# Side-chain replacements in a nanobody against ribosomal protein uL24

A proline lay at the heart of the site, forming a nonpolar patch with two isoleucines amid charged and polar neighbors. It belonged to uL24, a protein of the bacterial large ribosomal subunit, and the binder was a nanobody. All structures and binding outcomes described here were predictions drawn from modeled interfaces, not measurements.

Target sequence: MKIKKGDEVIVIAGKDKGATGKVKKALPKEQRVIVEGVNLIKKHKKANQAGGQQGEVVTLEAPIHVSNVALLEDGRPTRVGYRFKEDGTKVRISRRTGKEI

Starting nanobody: QLQLVESGGGLVQAGGSMRLSCAASGTGRPYFMGWHRQAPGKQRELVARITQTVPDYDDSVKGRFTISRDNTKNTVYLQMNSLKVEDTAVYYCAAYVLWPRNPYEVETYWGQGTQVTVSS

Predicted starting complex, target first:
Amino acid sequence: MKIKKGDEVIVIAGKDKGATGKVKKALPKEQRVIVEGVNLIKKHKKANQAGGQQGEVVTLEAPIHVSNVALLEDGRPTRVGYRFKEDGTKVRISRRTGKEI
Amino acid sequence: QLQLVESGGGLVQAGGSMRLSCAASGTGRPYFMGWHRQAPGKQRELVARITQTVPDYDDSVKGRFTISRDNTKNTVYLQMNSLKVEDTAVYYCAAYVLWPRNPYEVETYWGQGTQVTVSS
Repeated sequence: MKIKKGDEVIVIAGKDKGATGKVKKALPKEQRVIVEGVNLIKKHKKANQAGGQQGEVVTLEAPIHVSNVALLEDGRPTRVGYRFKEDGTKVRISRRTGKEI
Repeated sequence: QLQLVESGGGLVQAGGSMRLSCAASGTGRPYFMGWHRQAPGKQRELVARITQTVPDYDDSVKGRFTISRDNTKNTVYLQMNSLKVEDTAVYYCAAYVLWPRNPYEVETYWGQGTQVTVSS
């Protein structure tokens, strides 16, 4: 997947367009990522105990599809390419600079 | 279209401190703001830049300068400590905005600059 945990990304489409953040978690099977401070939703959690205790509202980052984000390289949105190293390892490269990410 | 207004420059003694401010107004929300500087007869160089959360510094200012950003005001600040004569320059605010029709195209806006002079 073109985006990995720890990457700095920018949202390029949707309601959070222009927002930036670090990838907290990658979900490769879904082609989605969880980005710090992005796609915030409120979720009502039931009380931990049965009976008259009030539930709580929490704010958390919901997953977003990788097509809606771009990698930031030196502060610029950057398209990701790939290259094979001598030992056969596939590494990401910046299509803007040609350098390994 | 953004307009950038720098403030806070002036004259300061070596070892002193100074804080620069840059407010962005107009249309568009910059995703990245920062400061460049240009000394007489030299090329403009990056000093510091910040996304919404992550700062990045030129090595010459690490540990002495701190960039911060108020995203609700579209304002970026540069706290300059332990100033040296070599920090004397015109400081320019920069803001980066995604092109509306192509998010991989970036438009850069510049302020008019503010003079920082560090005397020995």

Residues were numbered sequentially along each chain, not by an antibody scheme. At the start, the nanobody's CDR1 loop met target I10 and G75, CDR2 met T20 and D74, and CDR3 lay across the proline, P77, and its surroundings. Each mutant was made from the best design so far, called the parent sequence, and compared with it.

## Y31V

Y31V was predicted to make the nanobody bind worse. In CDR1, Y31 had rested against target I10 and formed a hydrogen bond to the backbone of G75. Valine is shorter and has no hydroxyl, so it probably could not span these two points, although the mutant yielded no reliable pose. The parent sequence was kept.

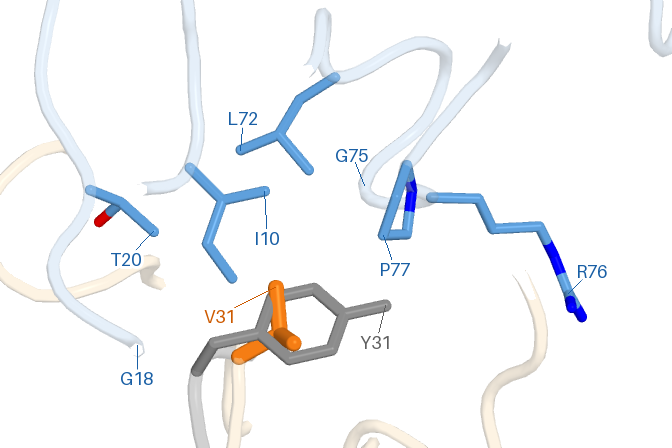
Y31V is shown among target I10, T20, G75 and P77, with the old side chain gray, the new one orange and target residues blue. Throughout, dashed lines are the polar contacts of just the one model drawn; the discussion ignores those that don't recur across predictions.

## V106E

Against the parent sequence, V106E lost on predicted binding and was set aside. V106 in CDR3 had made a nonpolar contact with target P77. Glutamate could not be placed with confidence, but a carboxylate would plausibly be a poor partner for the hydrocarbon ring of a proline.

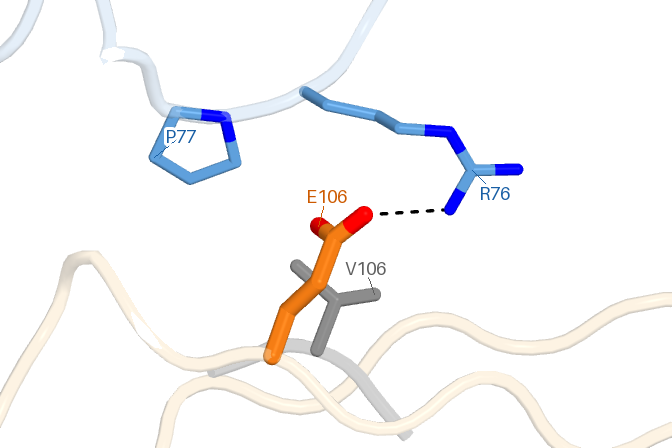
V106E is shown beside target R76 and P77.

## Y104E

The expected effect of Y104E on affinity was strongly detrimental. Y104 in CDR3 had covered a broad surface made of target I12, A70, P77, T78 and R79, and no dependable complex emerged without it. Any attraction between glutamate and R79 apparently fell short of repaying the lost ring and the cost of drawing a charge out of water.

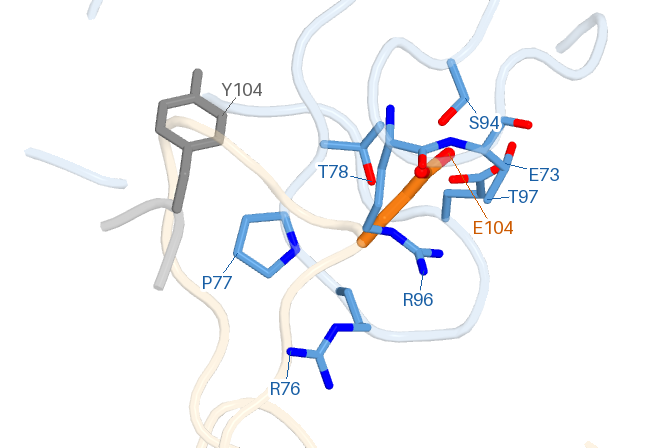
Y104E is laid onto the parent's pose near target R76, P77 and T78.

## L98N

With L98N present, the nanobody's hold on the target was predicted to loosen greatly. L98 in CDR3 had lain against target I10 and P77. Asparagine is similar in size, but its amide needs hydrogen bonds that those side chains cannot offer. Polarity was therefore the likely problem, though the mutant's pose remained uncertain.

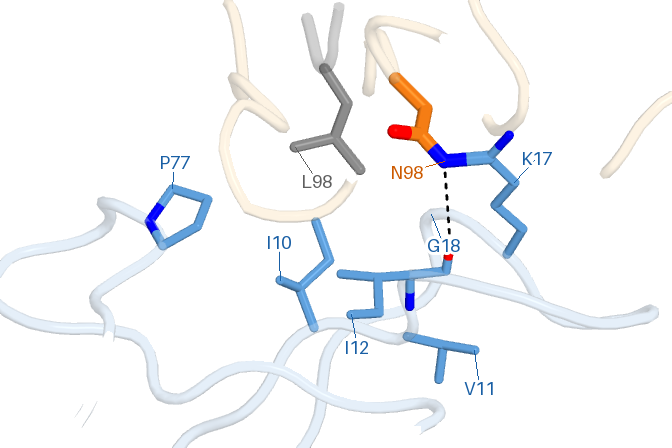
L98N is shown with target I10, I12, K17 and P77.

## Y31L + V54N + V106L

Together, Y31L + V54N + V106L made the nanobody bind worse in the prediction, and gave no trustworthy pose. Leucine at 31 could not reproduce the hydrogen bond to target G75, while leucine at 106 changed the shape offered to P77. V54 in CDR2 had made no steady contact. Losing the tyrosine may have mattered, as with Y31V, but the three effects could not be separated.

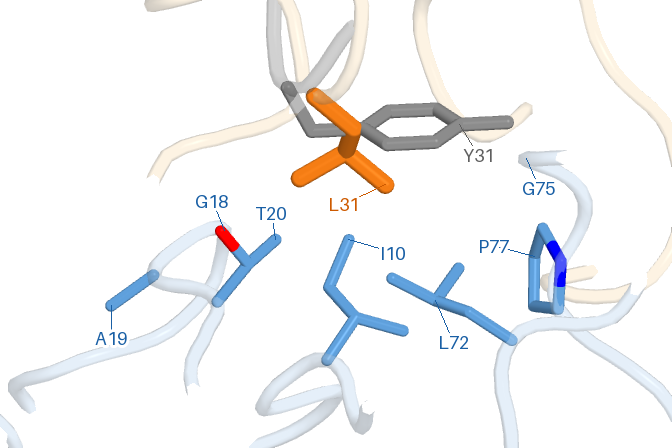
Y31L is laid onto the parent's pose among target I10, T20, L72 and G75.

## Y31E

Compared with the parent sequence, Y31E lost heavily on predicted binding. The ring that had met target I10 gave way to a charged group, and the binding geometry became uncertain. The loss exceeded that of Y31V, suggesting that charge beside the isoleucine added to the cost of removing the ring. The starting nanobody remained the parent sequence.

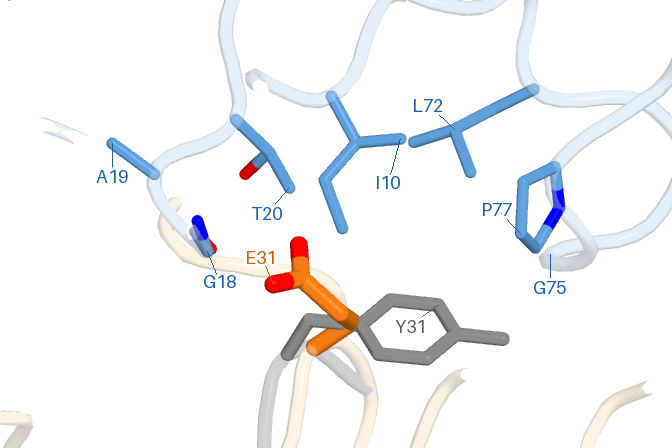
Y31E is laid onto the parent's pose near target I10, G18, G75 and P77.

## Y31F + R49K + W99G

The computed effect of Y31F + R49K + W99G on affinity was beneficial. F31 kept the contact with target I10 but gave up the hydrogen bond to G75. In CDR2, R49 had leaned on target D74, whereas K49 only grazed D74 and G75. In CDR3, W99 had lacked a steady partner, and G99 brushed target K17.

Elsewhere, binder L98 gained contact with target I12, and binder V106 with target R76. Exchanging a bulky tryptophan for flexible glycine may have let CDR3 settle closer, but no replacement could be credited alone. All three were carried into the new parent sequence.

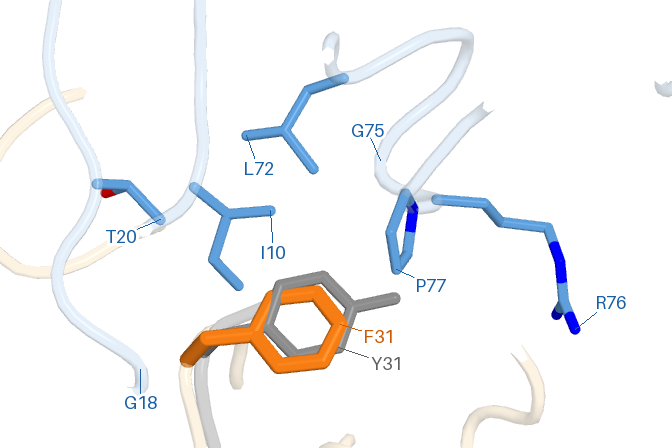
Y31F is shown among target I10, T20, L72 and G75.

## Y104D

Once Y104D was introduced, the modeled hold on the target loosened sharply. The tyrosine's broad contact, from target I12 across P77 to R79, gave way to an unresolved pose. Aspartate is even shorter than glutamate, and it presumably brought the same unwelcome charge with less surface for packing.

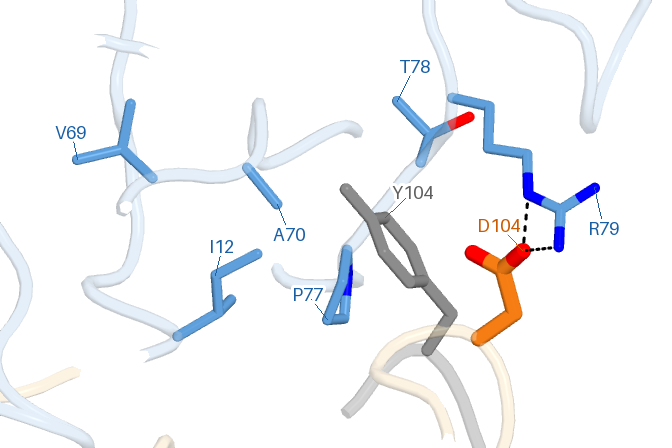
Y104D is shown with target I12, A70, P77, T78 and R79.

## F31M

F31M was predicted to make the nanobody bind less well. Methionine preserved the contact with target I10 and added P77, while binder R29 reached target A19. The contacts alone thus did not explain the loss. A flat, rigid ring may have suited this surface better than a flexible chain, and F31 was retained.

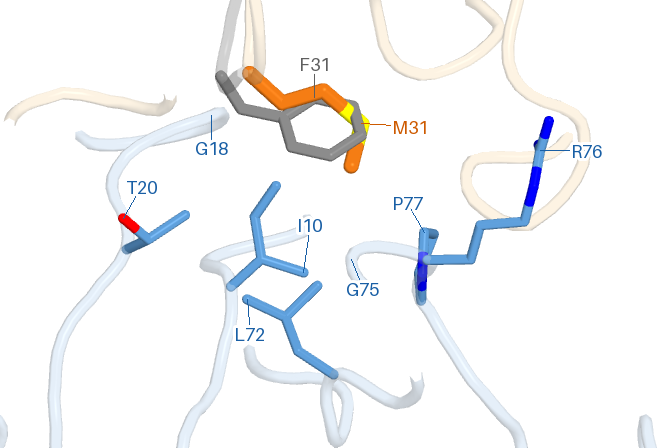
F31M is shown near target I10, G75 and P77.

## P103N + Y104G + V106I

Against the parent sequence, P103N + Y104G + V106I came out behind on predicted binding. Within CDR3, N103 only skimmed target I12, on which P103 had rested. G104 kept just faint contact with I12 and P77, and I106 held P77 but not R76.

In return, the backbone of binder G99 formed a hydrogen bond to target K17, and binder N102 bonded to K17 and met target A13. These gains may have cushioned the loss of the ring, although the individual effects were unknown. The mutant was not carried forward.

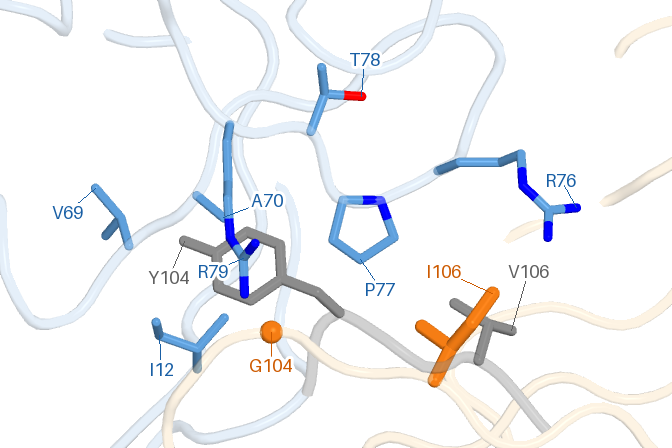
Y104G and V106I are shown with target I12, A70, R76, P77 and R79.

## Y104R

For affinity, Y104R was expected to be severely detrimental. No credible pose replaced the tyrosine's fit over target I12, A70 and P77. Arginine is large, but it would bring a positive charge to that patch and close to target R79. Taken with the acidic mutants, the result suggested that this position tolerated neither sign of charge.

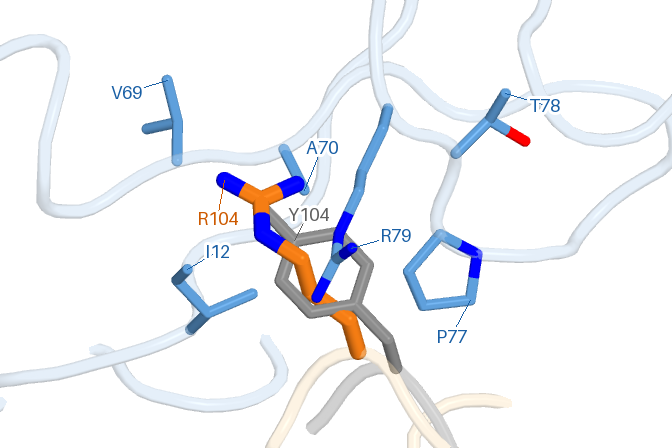
Y104R is shown among target I12, A70, P77 and R79.

## Y104F

With Y104F in place, the predicted hold on the target stayed about the same. Phenylalanine covered target I12, A70, P77, T78 and R79 as tyrosine had. Binder Q52 gained contact with target A19, while binder V106 lost target R76. The ring, rather than its hydroxyl, appeared to do the work here. With no clear gain, the parent sequence kept Y104.

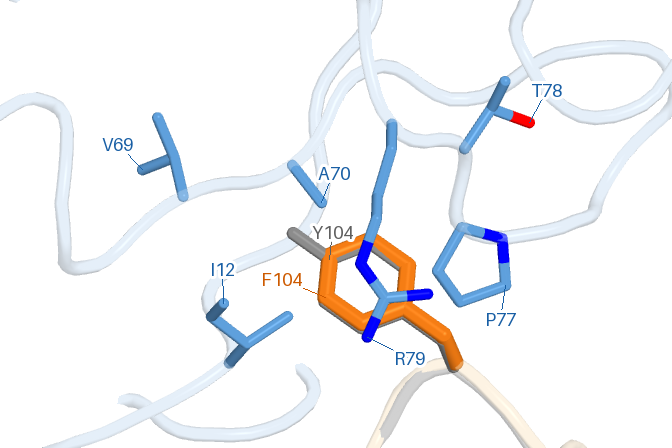
Y104F is shown with target I12, A70, P77, T78 and R79.

## L98P

L98P made the nanobody bind far worse in the prediction. In this parent sequence, L98 had contacted target I10, I12 and K17, whereas the mutant had no well-defined pose. Proline lacks leucine's reach and restricts the backbone, so it may have both uncovered the patch and distorted CDR3. Leucine was kept.

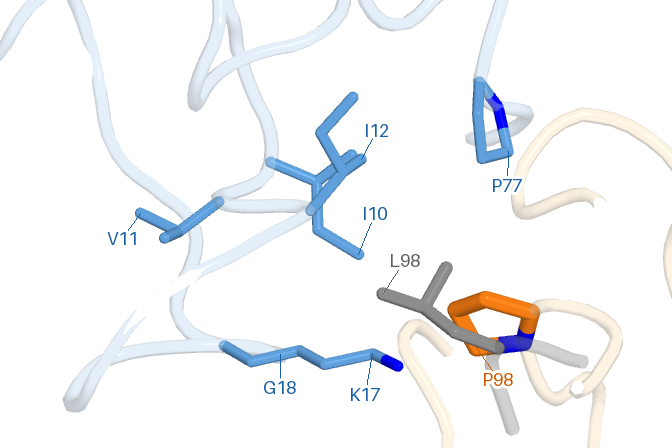
L98P is shown beside target I10, I12, K17 and P77.

## F31S + Q52L + G99Y

Set against the parent sequence, F31S + Q52L + G99Y lost by a wide margin on predicted binding. Serine removed the ring from target I10. Q52 in CDR2 had lightly touched target G18, A19 and T20, and G99 had lightly touched K17. A small polar residue at 31 and renewed bulk at 99 were both plausible liabilities, but with three changes and no reliable pose, the cause stayed open.

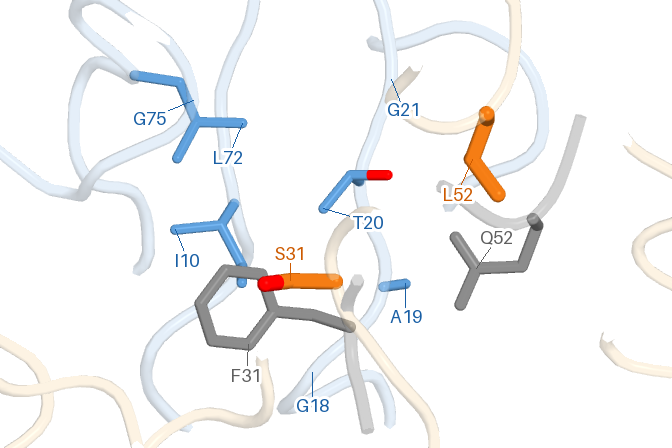
F31S and Q52L are shown with target I10, G18, A19, T20 and G75.

## F31Y

The predicted effect of F31Y on affinity was favorable. Tyrosine kept the contact with target I10, added G18 and restored the hydrogen bond to the G75 backbone, although binder L98 lost touch with target I12. Unlike at 104, the hydroxyl seemed useful here, probably because it had a partner.

This mutant became the parent sequence. It differed from the start only by R49K + W99G, which placed the earlier gain with that pair without distinguishing between them.

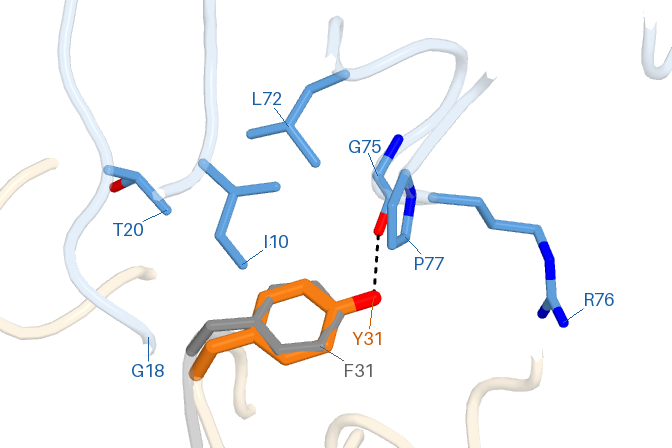
F31Y is shown among target I10, G18, T20 and G75.

## F32L

With F32L present, the nanobody's hold was predicted to tighten greatly, and the replacement was kept. Leucine in CDR1 sat against target G75, as phenylalanine had. The gains lay in CDR2, where binder T51 contacted and hydrogen-bonded to target E8, and the backbone of binder Q52 bonded to target T20. Binder Y31 lost its contact with target G18. The smaller side chain may have allowed CDR2 to approach the target's strands more closely.

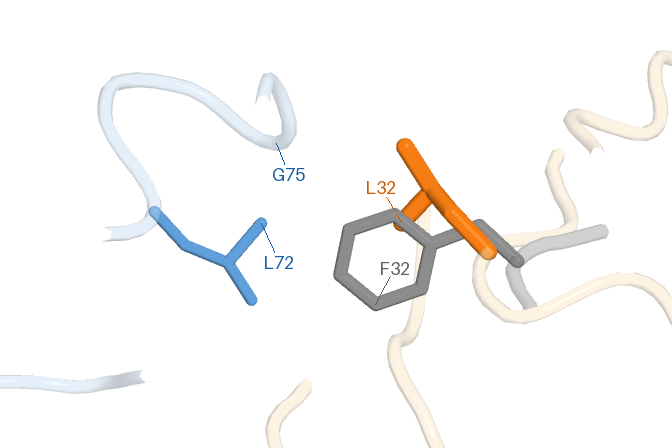
F32L is shown beside target L72 and G75.

## F32L + R49K + W99G and the needs of the site

The best design overall carried F32L + R49K + W99G. It was predicted to bind far better than the starting nanobody, and its interface was modeled with confidence.

Final nanobody: QLQLVESGGGLVQAGGSMRLSCAASGTGRPYLMGWHRQAPGKQRELVAKITQTVPDYDDSVKGRFTISRDNTKNTVYLQMNSLKVEDTAVYYCAAYVLGPRNPYEVETYWGQGTQVTVSS

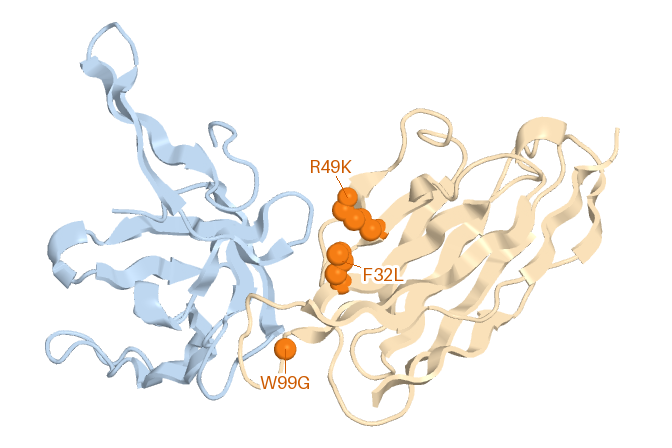
The whole complex is shown with the target pale blue, the nanobody pale orange and the F32L, R49K and W99G sites as orange spheres.

The predictions favored an interface carried by binder positions 31, 98 and 104. Position 31 did best with tyrosine, its ring on target I10 and its hydroxyl at the G75 backbone. Position 98 favored leucine over target I10 and I12. Position 104 called for an aromatic ring, either tyrosine or phenylalanine, across the surface around target P77, with binder V106 adding nonpolar contact alongside.

Around this core, the predictions favored leucine over phenylalanine at 32, and lysine at 49 paired with glycine at 99. Binder T51 and Q52 supplied hydrogen bonds to target E8 and T20. Binder D56 lay near the like charge of target D74, a possible liability that went untested. The choices to avoid, by these predictions, were charge at 104, glutamate at 31 or 106, nonaromatic residues at 31, and asparagine or proline at 98.